User: What surface does this minibinder cover on its target, a DUF7079 domain-containing protein from Pseudomonadota?

Target sequence: MSDQPSDKALCEALSELFVDRPVNYQAIANVAKYFSVHHVERALFEWVAPVCYSNALAPIPSIWTGFEPDQLWRDIVAHRQARAGAGLFRRVRWHAQQRFLHYYFAKEWRELSQYLSSGNPPHF

Starting binder, 65 residues: QPLKLFRDPEFREALEEAERLGEEVVERYGPGDGDPEANKDLYFAVVITVLARFLAWRRARDEAQ

The predicted pose of the binder on its target:
Amino acid sequence: MSDQPSDKALCEALSELFVDRPVNYQAIANVAKYFSVHHVERALFEWVAPVCYSNALAPIPSIWTGFEPDQLWRDIVAHRQARAGAGLFRRVRWHAQQRFLHYYFAKEWRELSQYLSSGNPPHF
Amino acid sequence: QPLKLFRDPEFREALEEAERLGEEVVERYGPGDGDPEANKDLYFAVVITVLARFLAWRRARDEAQ
């Protein structure tokens, strides 16, 4: 079996940043450590956050219990496809969303990055 | 946590202003009633842009303290 987790597993782990409970950064890093920091950043801000943030707001109690992995992955694939085919205003909205997510989750990204680069790194 | 921001009074004030500007931009520059999805996308593009600028401003302010 491969020792490296899939992109699906990485996205499941990153989705924990969007659950309404304390974040276990070490648990996320245990999966994310197998990917480059740039790949993790891309997965977080281009794939996971757009799906989890827009779907996770306010009325859904299941946010605090975690995202269902298969549905999460289907939503990510659909988002990537929709982004590729988007018209002008939708592309501008996605760009604005990327900027917003980057500022809003800057602290969480910084904390995760510290576990990936300066804590107890995995065997390399 | 993402939901804490909606309880922040300073953020709520920024959101109200962003929504007011979004409505104005859609009314002035939107494609009109014939394309409601484009109107929504333009509205949210404006709202989200204003909020992103607010968060950037607030982070810079807090780091300068």

Reply: It mainly covers a helical stretch of the target from Phe89 to Phe105. Arg90 and Arg93 put positive charge at one end, while Phe100, Tyr103 and Tyr104 form an aromatic patch toward the other. The binder's third helix lies along this stretch, and its N-terminal segment reaches target Leu57 and Tyr104. All structures and binding outcomes here are computed, not measured.

User: Each step is compared with the parent sequence, meaning the best design so far. Indicate whether the binder substitution D33P raises, lowers or preserves binding.

Reply: It raises predicted binding, so D33P enters the parent sequence. Position 33 sits in a binder loop, and neither aspartate nor proline keeps a contact with the target, so the interface does not explain the gain. Proline restricts the backbone and may steady the loop leading toward the third helix.

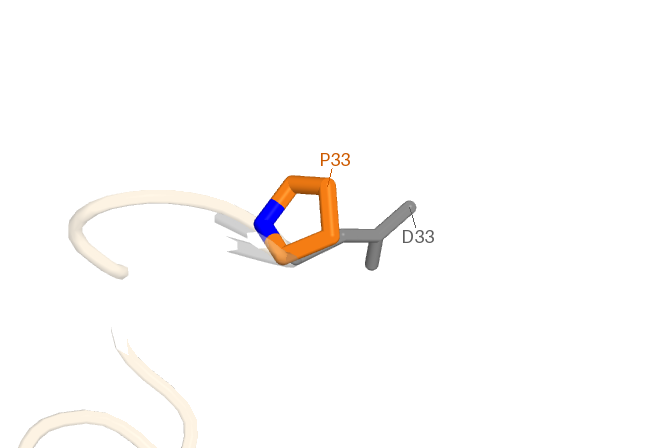
Binder substitution D33P, with the old side chain gray and the new one orange; target residues, blue in close-ups, are too distant to appear here. Each close-up shows one of several predicted models, with close polar atoms joined by dashes; the description keeps to bonds found in a majority of the models.

User: Would you keep a variant with P2L and A45D, or drop it?

Reply: Drop it; predicted binding suffers badly. Binder Pro2, in the N-terminal loop, only grazes target Ala56 and Tyr104, whereas Ala45 in the third helix rests against target Val92 and Arg93. The variant cannot be placed reliably on the target. Burying a charge beside a valine is a plausible cost, but this step does not separate the two substitutions.

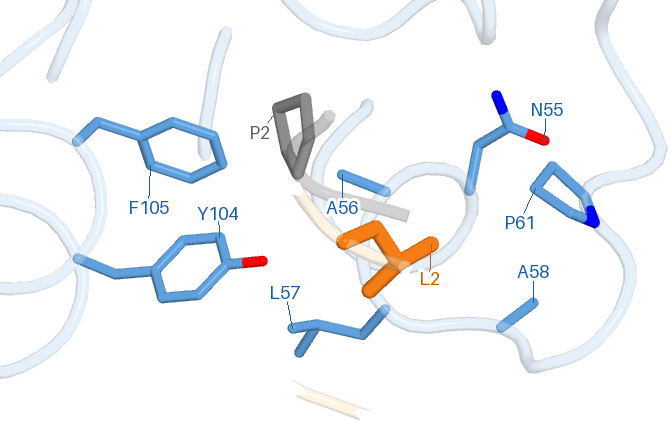
Binder substitution P2L, with target residues including Ala56, Tyr104 and Phe105.

User: Does R53E hurt binding?

Reply: Yes, it is predicted to hurt a great deal. Binder Arg53, in the third helix, has no lasting target contact, and with glutamate there the model finds no dependable complex. The substitution reverses a charge, but no lost contact accounts for the result.

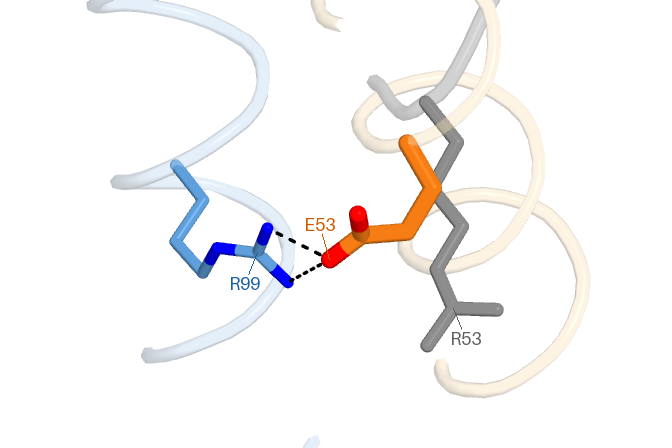
Binder substitution R53E, shown with target Arg99.

User: Predict the consequence of A38G with F44Y for target engagement.

Reply: Probably weaker engagement. Both sit in the binder's third helix. Ala38 lies against target Phe89, which glycine hardly reaches, while Tyr44 meets target Arg93 as Phe44 does. Losing a methyl group and loosening the helix with glycine could explain the decline, although the tyrosine's added hydroxyl may also contribute.

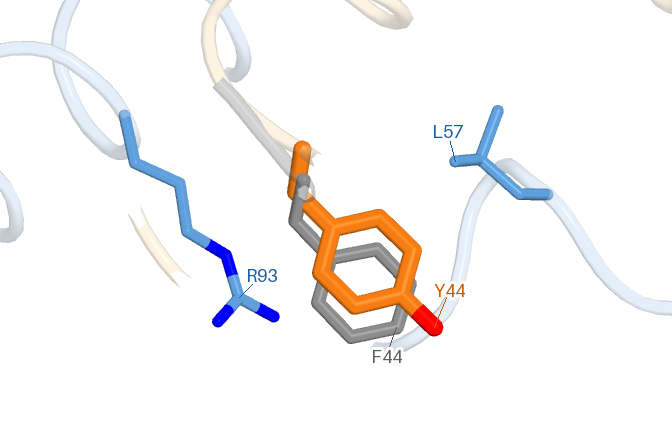
Binder substitution F44Y, shown with target Leu57 and Arg93.

User: How would I48V with A56F change the interaction?

Reply: It would weaken it sharply, according to the prediction. In the binder's third helix, Ile48 contacts target Ala96 and Phe100, and Ala56 contacts target Tyr103. The variant has no trustworthy bound arrangement. Valine may leave a hydrophobic space underfilled, phenylalanine may crowd the tyrosine, or both.

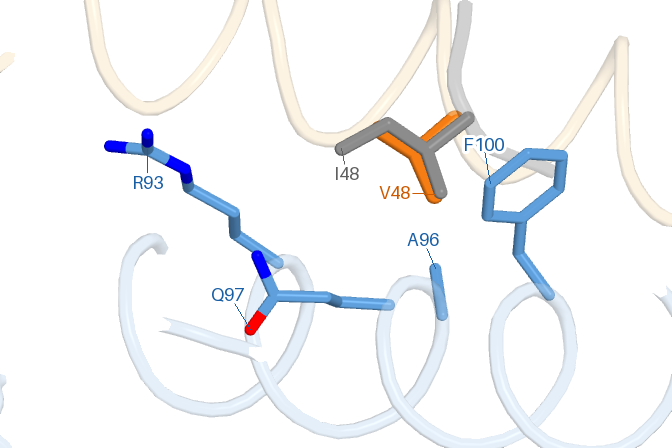
Binder substitution I48V, with target Arg93, Ala96, Gln97 and Phe100.

User: Does E13R raise, lower or preserve binding?

Reply: It lowers predicted binding. Glu13 belongs to the binder's second helix and makes no consistent target contact, and the arginine variant's placement is uncertain, so contacts offer no explanation. Added positive charge might be unwelcome opposite an arginine-rich surface, or might disturb the binder's own fold.

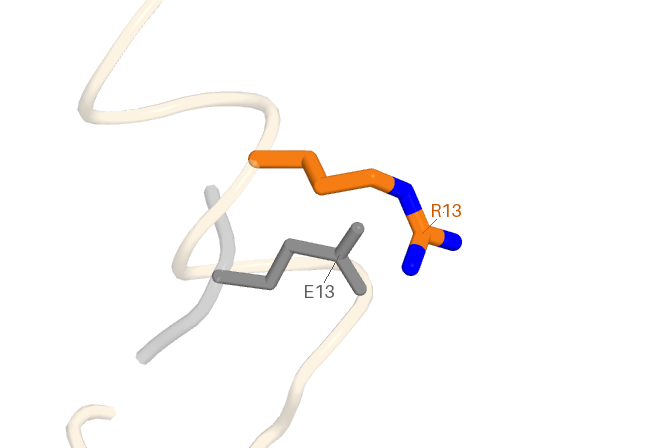
Binder substitution E13R, with no target residue near enough to draw.

User: Would you keep or drop A45G?

Reply: Drop it; modelled binding suffers. Glycine removes the methyl group that binder Ala45 sets against target Val92 and Arg93, and the complex is no longer predicted with confidence. Alanine probably offers both a close fit and helix stability, and glycine gives up some of each.

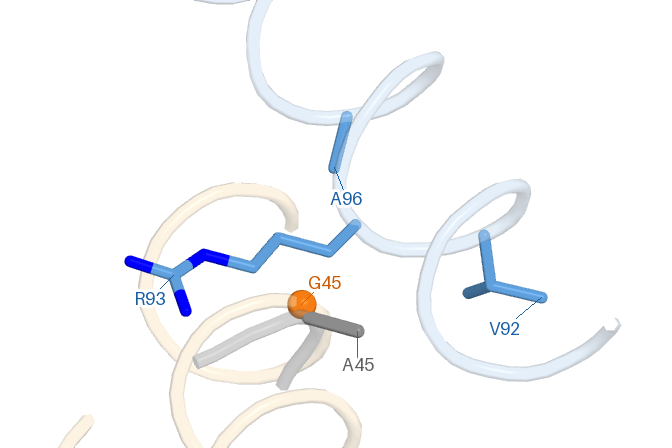
Binder substitution A45G, with target Val92, Arg93 and Ala96.

User: Does E37K hurt binding?

Reply: Yes, predicted binding falls steeply. Binder Glu37, early in the third helix, forms a salt bridge with target Arg90. No reliable complex emerges for the lysine variant, but a reasonable inference is that attraction gives way to repulsion between positive charges.

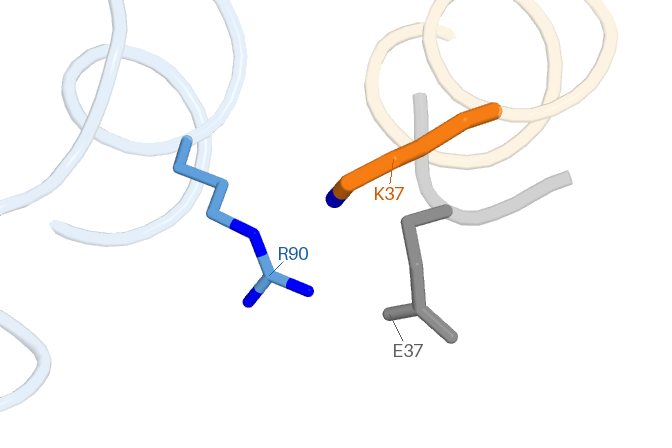
Binder substitution E37K, shown with target Arg90.

User: Predict what A56I with R59W does to target engagement.

Reply: Probably much weaker engagement. Late in the binder's third helix, Ala56 lies against target Tyr103, and Arg59 sits near the like charge of target Arg110. Removing that repulsion might seem useful, yet the variant has no convincing placement. Both designs that enlarge binder position 56 fare poorly, which hints at limited room, though each carries another substitution.

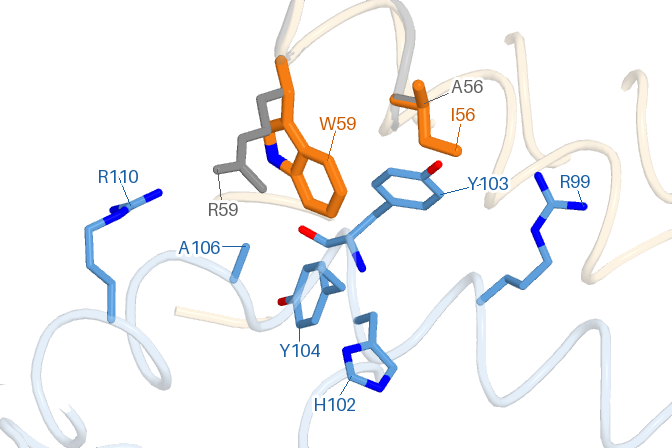
Binder substitutions A56I and R59W overlaid on the parent's pose, with target residues including Tyr103 and Arg110.

User: How would A45W change the interaction?

Reply: It is expected to weaken it greatly. Binder Ala45 fits against target Val92 and Arg93, and with tryptophan the model cannot settle on a binding mode. The large indole probably holds the helices apart. Since glycine also loses ground, this site seems to suit a side chain of about alanine's size.

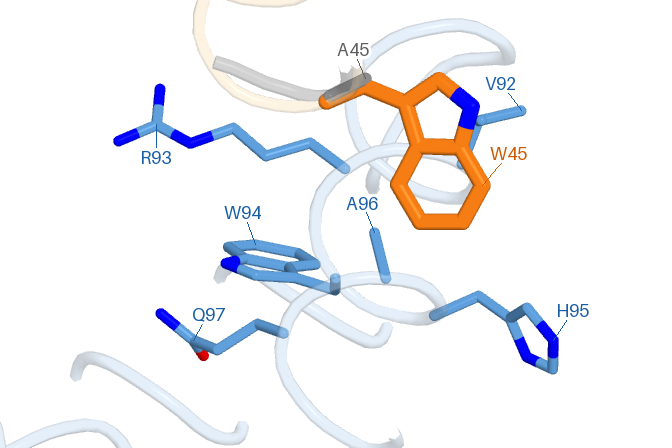
Binder substitution A45W overlaid on the parent's pose, with target residues including Val92, Arg93 and Ala96.

User: Indicate whether A45L with R59V raises, lowers or preserves binding.

Reply: It lowers predicted binding substantially. Leucine adds bulk where binder Ala45 meets target Val92 and Arg93, and valine removes the binder's positive charge near target Arg110. The new contacts are too uncertain to describe. Crowding at position 45 would agree with the tryptophan result, but valine is also a poor helix former and may share the blame.

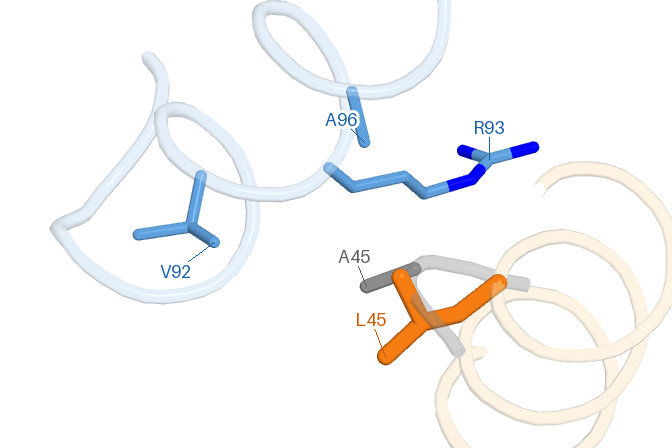
Binder substitution A45L, with target Val92, Arg93 and Ala96.

User: Would you keep the variant with T49V and L55P?

Reply: Drop it; computed binding suffers heavily. In the binder's third helix, Thr49 only brushes target Ala96, while Leu55 nestles among target Phe100, Tyr103 and Tyr104. The variant lacks a credible bound structure. Proline probably both disrupts the helix and gives up leucine's cover of those rings, though its effect is not isolated from T49V.

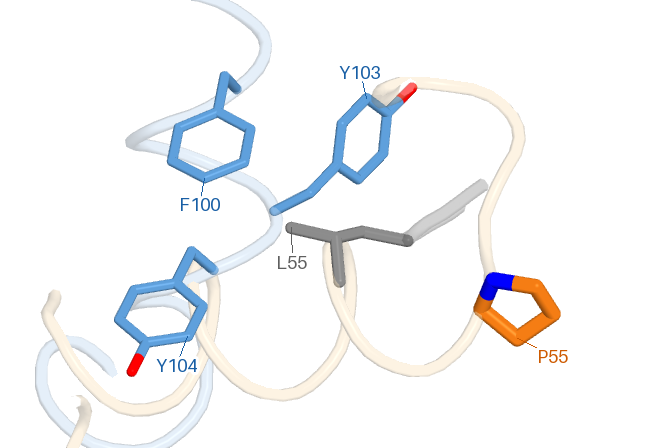
Binder substitution L55P overlaid on the parent's pose, with target Phe100, Tyr103 and Tyr104.

User: Does F6H hurt binding?

Reply: Yes, it hurts predicted binding. Phe6, in the binder's first helix, contacts target Leu57, whereas histidine lies against target Pro59 and Pro61 instead. Elsewhere, binder Leu3 gains a backbone hydrogen bond to target Tyr104, and binder Arg59 comes to rest on target Tyr103. These additions apparently do not make up for losing a hydrophobic ring against the leucine.

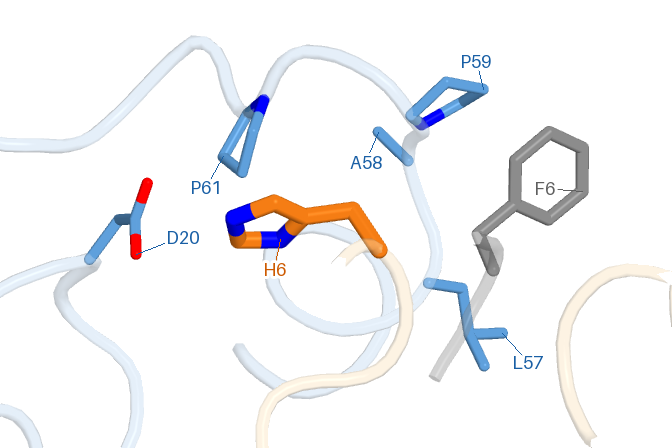
Binder substitution F6H, with target residues including Leu57, Pro59 and Pro61.

User: Predict the consequence of D41E for target engagement.

Reply: Probably far weaker engagement. Binder Asp41, in the third helix, sits against target Phe89, Arg90 and Arg93 and forms salt bridges with both arginines. Glutamate keeps the charge, yet no dependable complex is predicted. Its extra methylene may push the carboxylate out of position, suggesting that reach matters here.

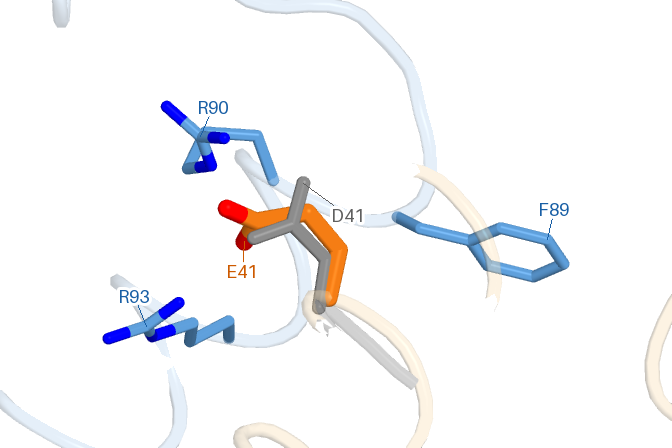
Binder substitution D41E overlaid on the parent's pose, with target Phe89, Arg90 and Arg93.

User: How would I48F with R53E change the interaction?

Reply: It would strengthen it greatly, by the prediction, and both substitutions join D33P in the parent sequence. Binder Phe48 keeps isoleucine's contacts with target Ala96 and Phe100 and also reaches target Tyr53 and Gln97. Binder Glu53 forms a salt bridge with target Arg99, where the former arginine has no steady partner.

Elsewhere, binder Phe11 now meets target Phe100 and Tyr104, and binder Arg59 leaves target Arg110 and lies on Tyr103. Binder Pro31 loses its contact with target Phe89.

R53E alone does very poorly, so Phe48 makes the difference when Glu53 is present. The larger ring may seat the helix so that the salt bridge can form. I48F is not tried alone, so glutamate's contribution remains open.

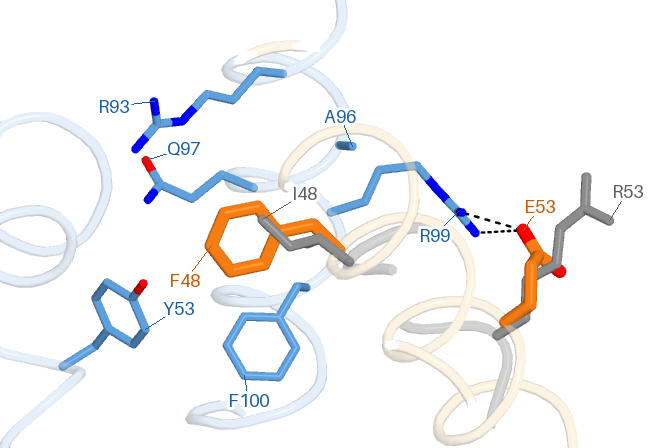
Binder substitutions I48F and R53E, with target residues including Tyr53, Gln97, Arg99 and Phe100.

User: Does P2R with F48N raise, lower or preserve binding?

Reply: It lowers predicted binding by a wide margin. Binder Asn48 still touches target Ala96 and Gln97 but loses the rings of target Tyr53 and Phe100. Binder Pro2 only skims target Leu17, Phe105 and Glu108, whereas arginine hydrogen bonds to the backbone of target Leu17 and Val19. Binder Leu3 also loses contact with target Asp20. The lost aromatic packing is a likely cost, though either substitution could contribute.

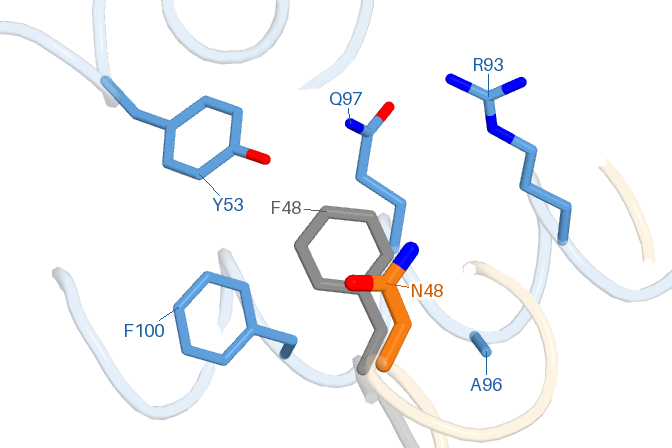
Binder substitution F48N, with target residues including Tyr53, Ala96, Gln97 and Phe100.

User: Would you keep or drop D41W with A45W?

Reply: Drop it; predicted binding suffers severely. Binder Asp41 pairs with target Arg90 and Arg93, and binder Ala45 fits against target Val92 and Arg93. With tryptophan at both positions, the binder has no reliable placement. Lost charge pairing and crowding are both plausible, in line with the earlier results for larger side chains at either site.

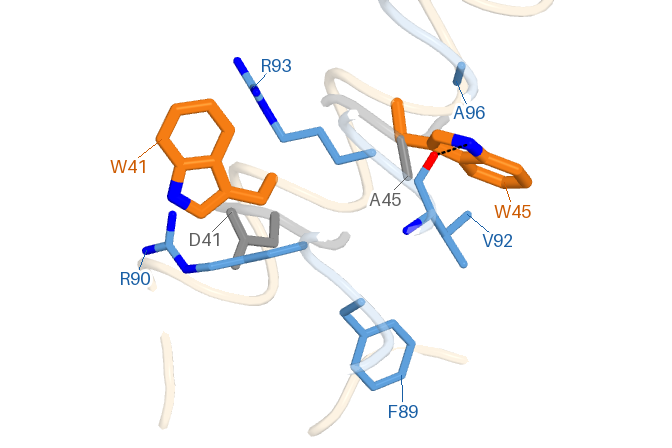
Binder substitutions D41W and A45W, with target residues including Phe89, Arg90, Val92 and Arg93.

User: Does F48I with E53Q hurt binding?

Reply: Yes, modelled binding is much weaker. Binder Ile48 touches target Ala96, Gln97 and Phe100 but misses target Tyr53, and the binder's neutral Gln53 loses the salt bridge with target Arg99. Binder Phe11 also parts from target Tyr104, and binder Arg59 from target Tyr103. The ring and the charge may together support the wider interface, but this step cannot apportion the loss.

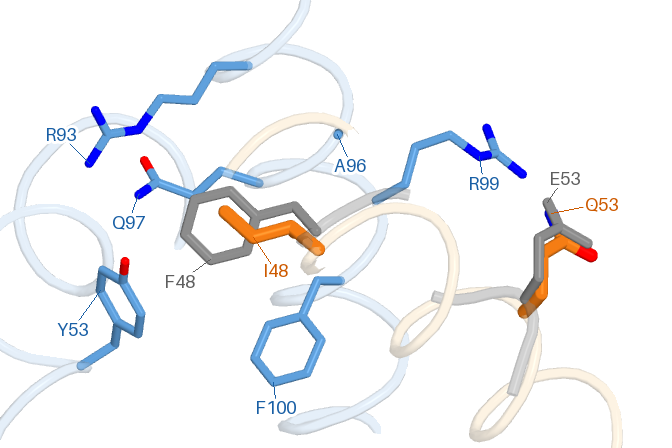
Binder substitutions F48I and E53Q, with target residues including Tyr53, Arg99 and Phe100.

User: Which design is best overall?

Reply: The one carrying D33P, I48F and R53E. It has a confidently modelled interface and is predicted to bind far better than the starting design.

Final sequence: QPLKLFRDPEFREALEEAERLGEEVVERYGPGPGDPEANKDLYFAVVFTVLAEFLAWRRARDEAQ

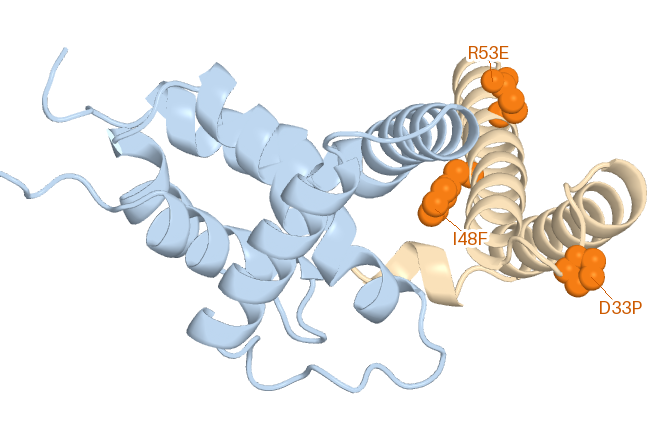
The final complex, with the target pale blue, the binder pale orange, and the side chains from D33P, I48F and R53E as orange spheres.

User: What does this target want from a binder?

Reply: The predictions favor a helix that pairs acids with the target's arginines and lays hydrophobic side chains on its aromatic rings. Binder Glu37 meets target Arg90, and the short Asp41 bridges target Arg90 and Arg93. Binder position 45 suits alanine, and position 48 suits a phenylalanine reaching target Tyr53 and Phe100. Binder Glu53 pairs with target Arg99, but fares well only alongside Phe48.

Binder Phe11, Leu51, Ala52, Leu55 and Ala56 cover the aromatic patch, while Ala38 and Leu42 cover target Phe89, although none of these is tested alone. Phenylalanine is favored over histidine at binder position 6, beside target Leu57, and proline over aspartate at loop position 33.

The predictions argue against lengthening binder Asp41, shrinking or enlarging Ala45, and making positions 13 or 37 positive. With less certainty, because the evidence comes from paired substitutions, they also disfavor glycine at 38, a small or polar residue at 48, proline at 55 and bulk at 56.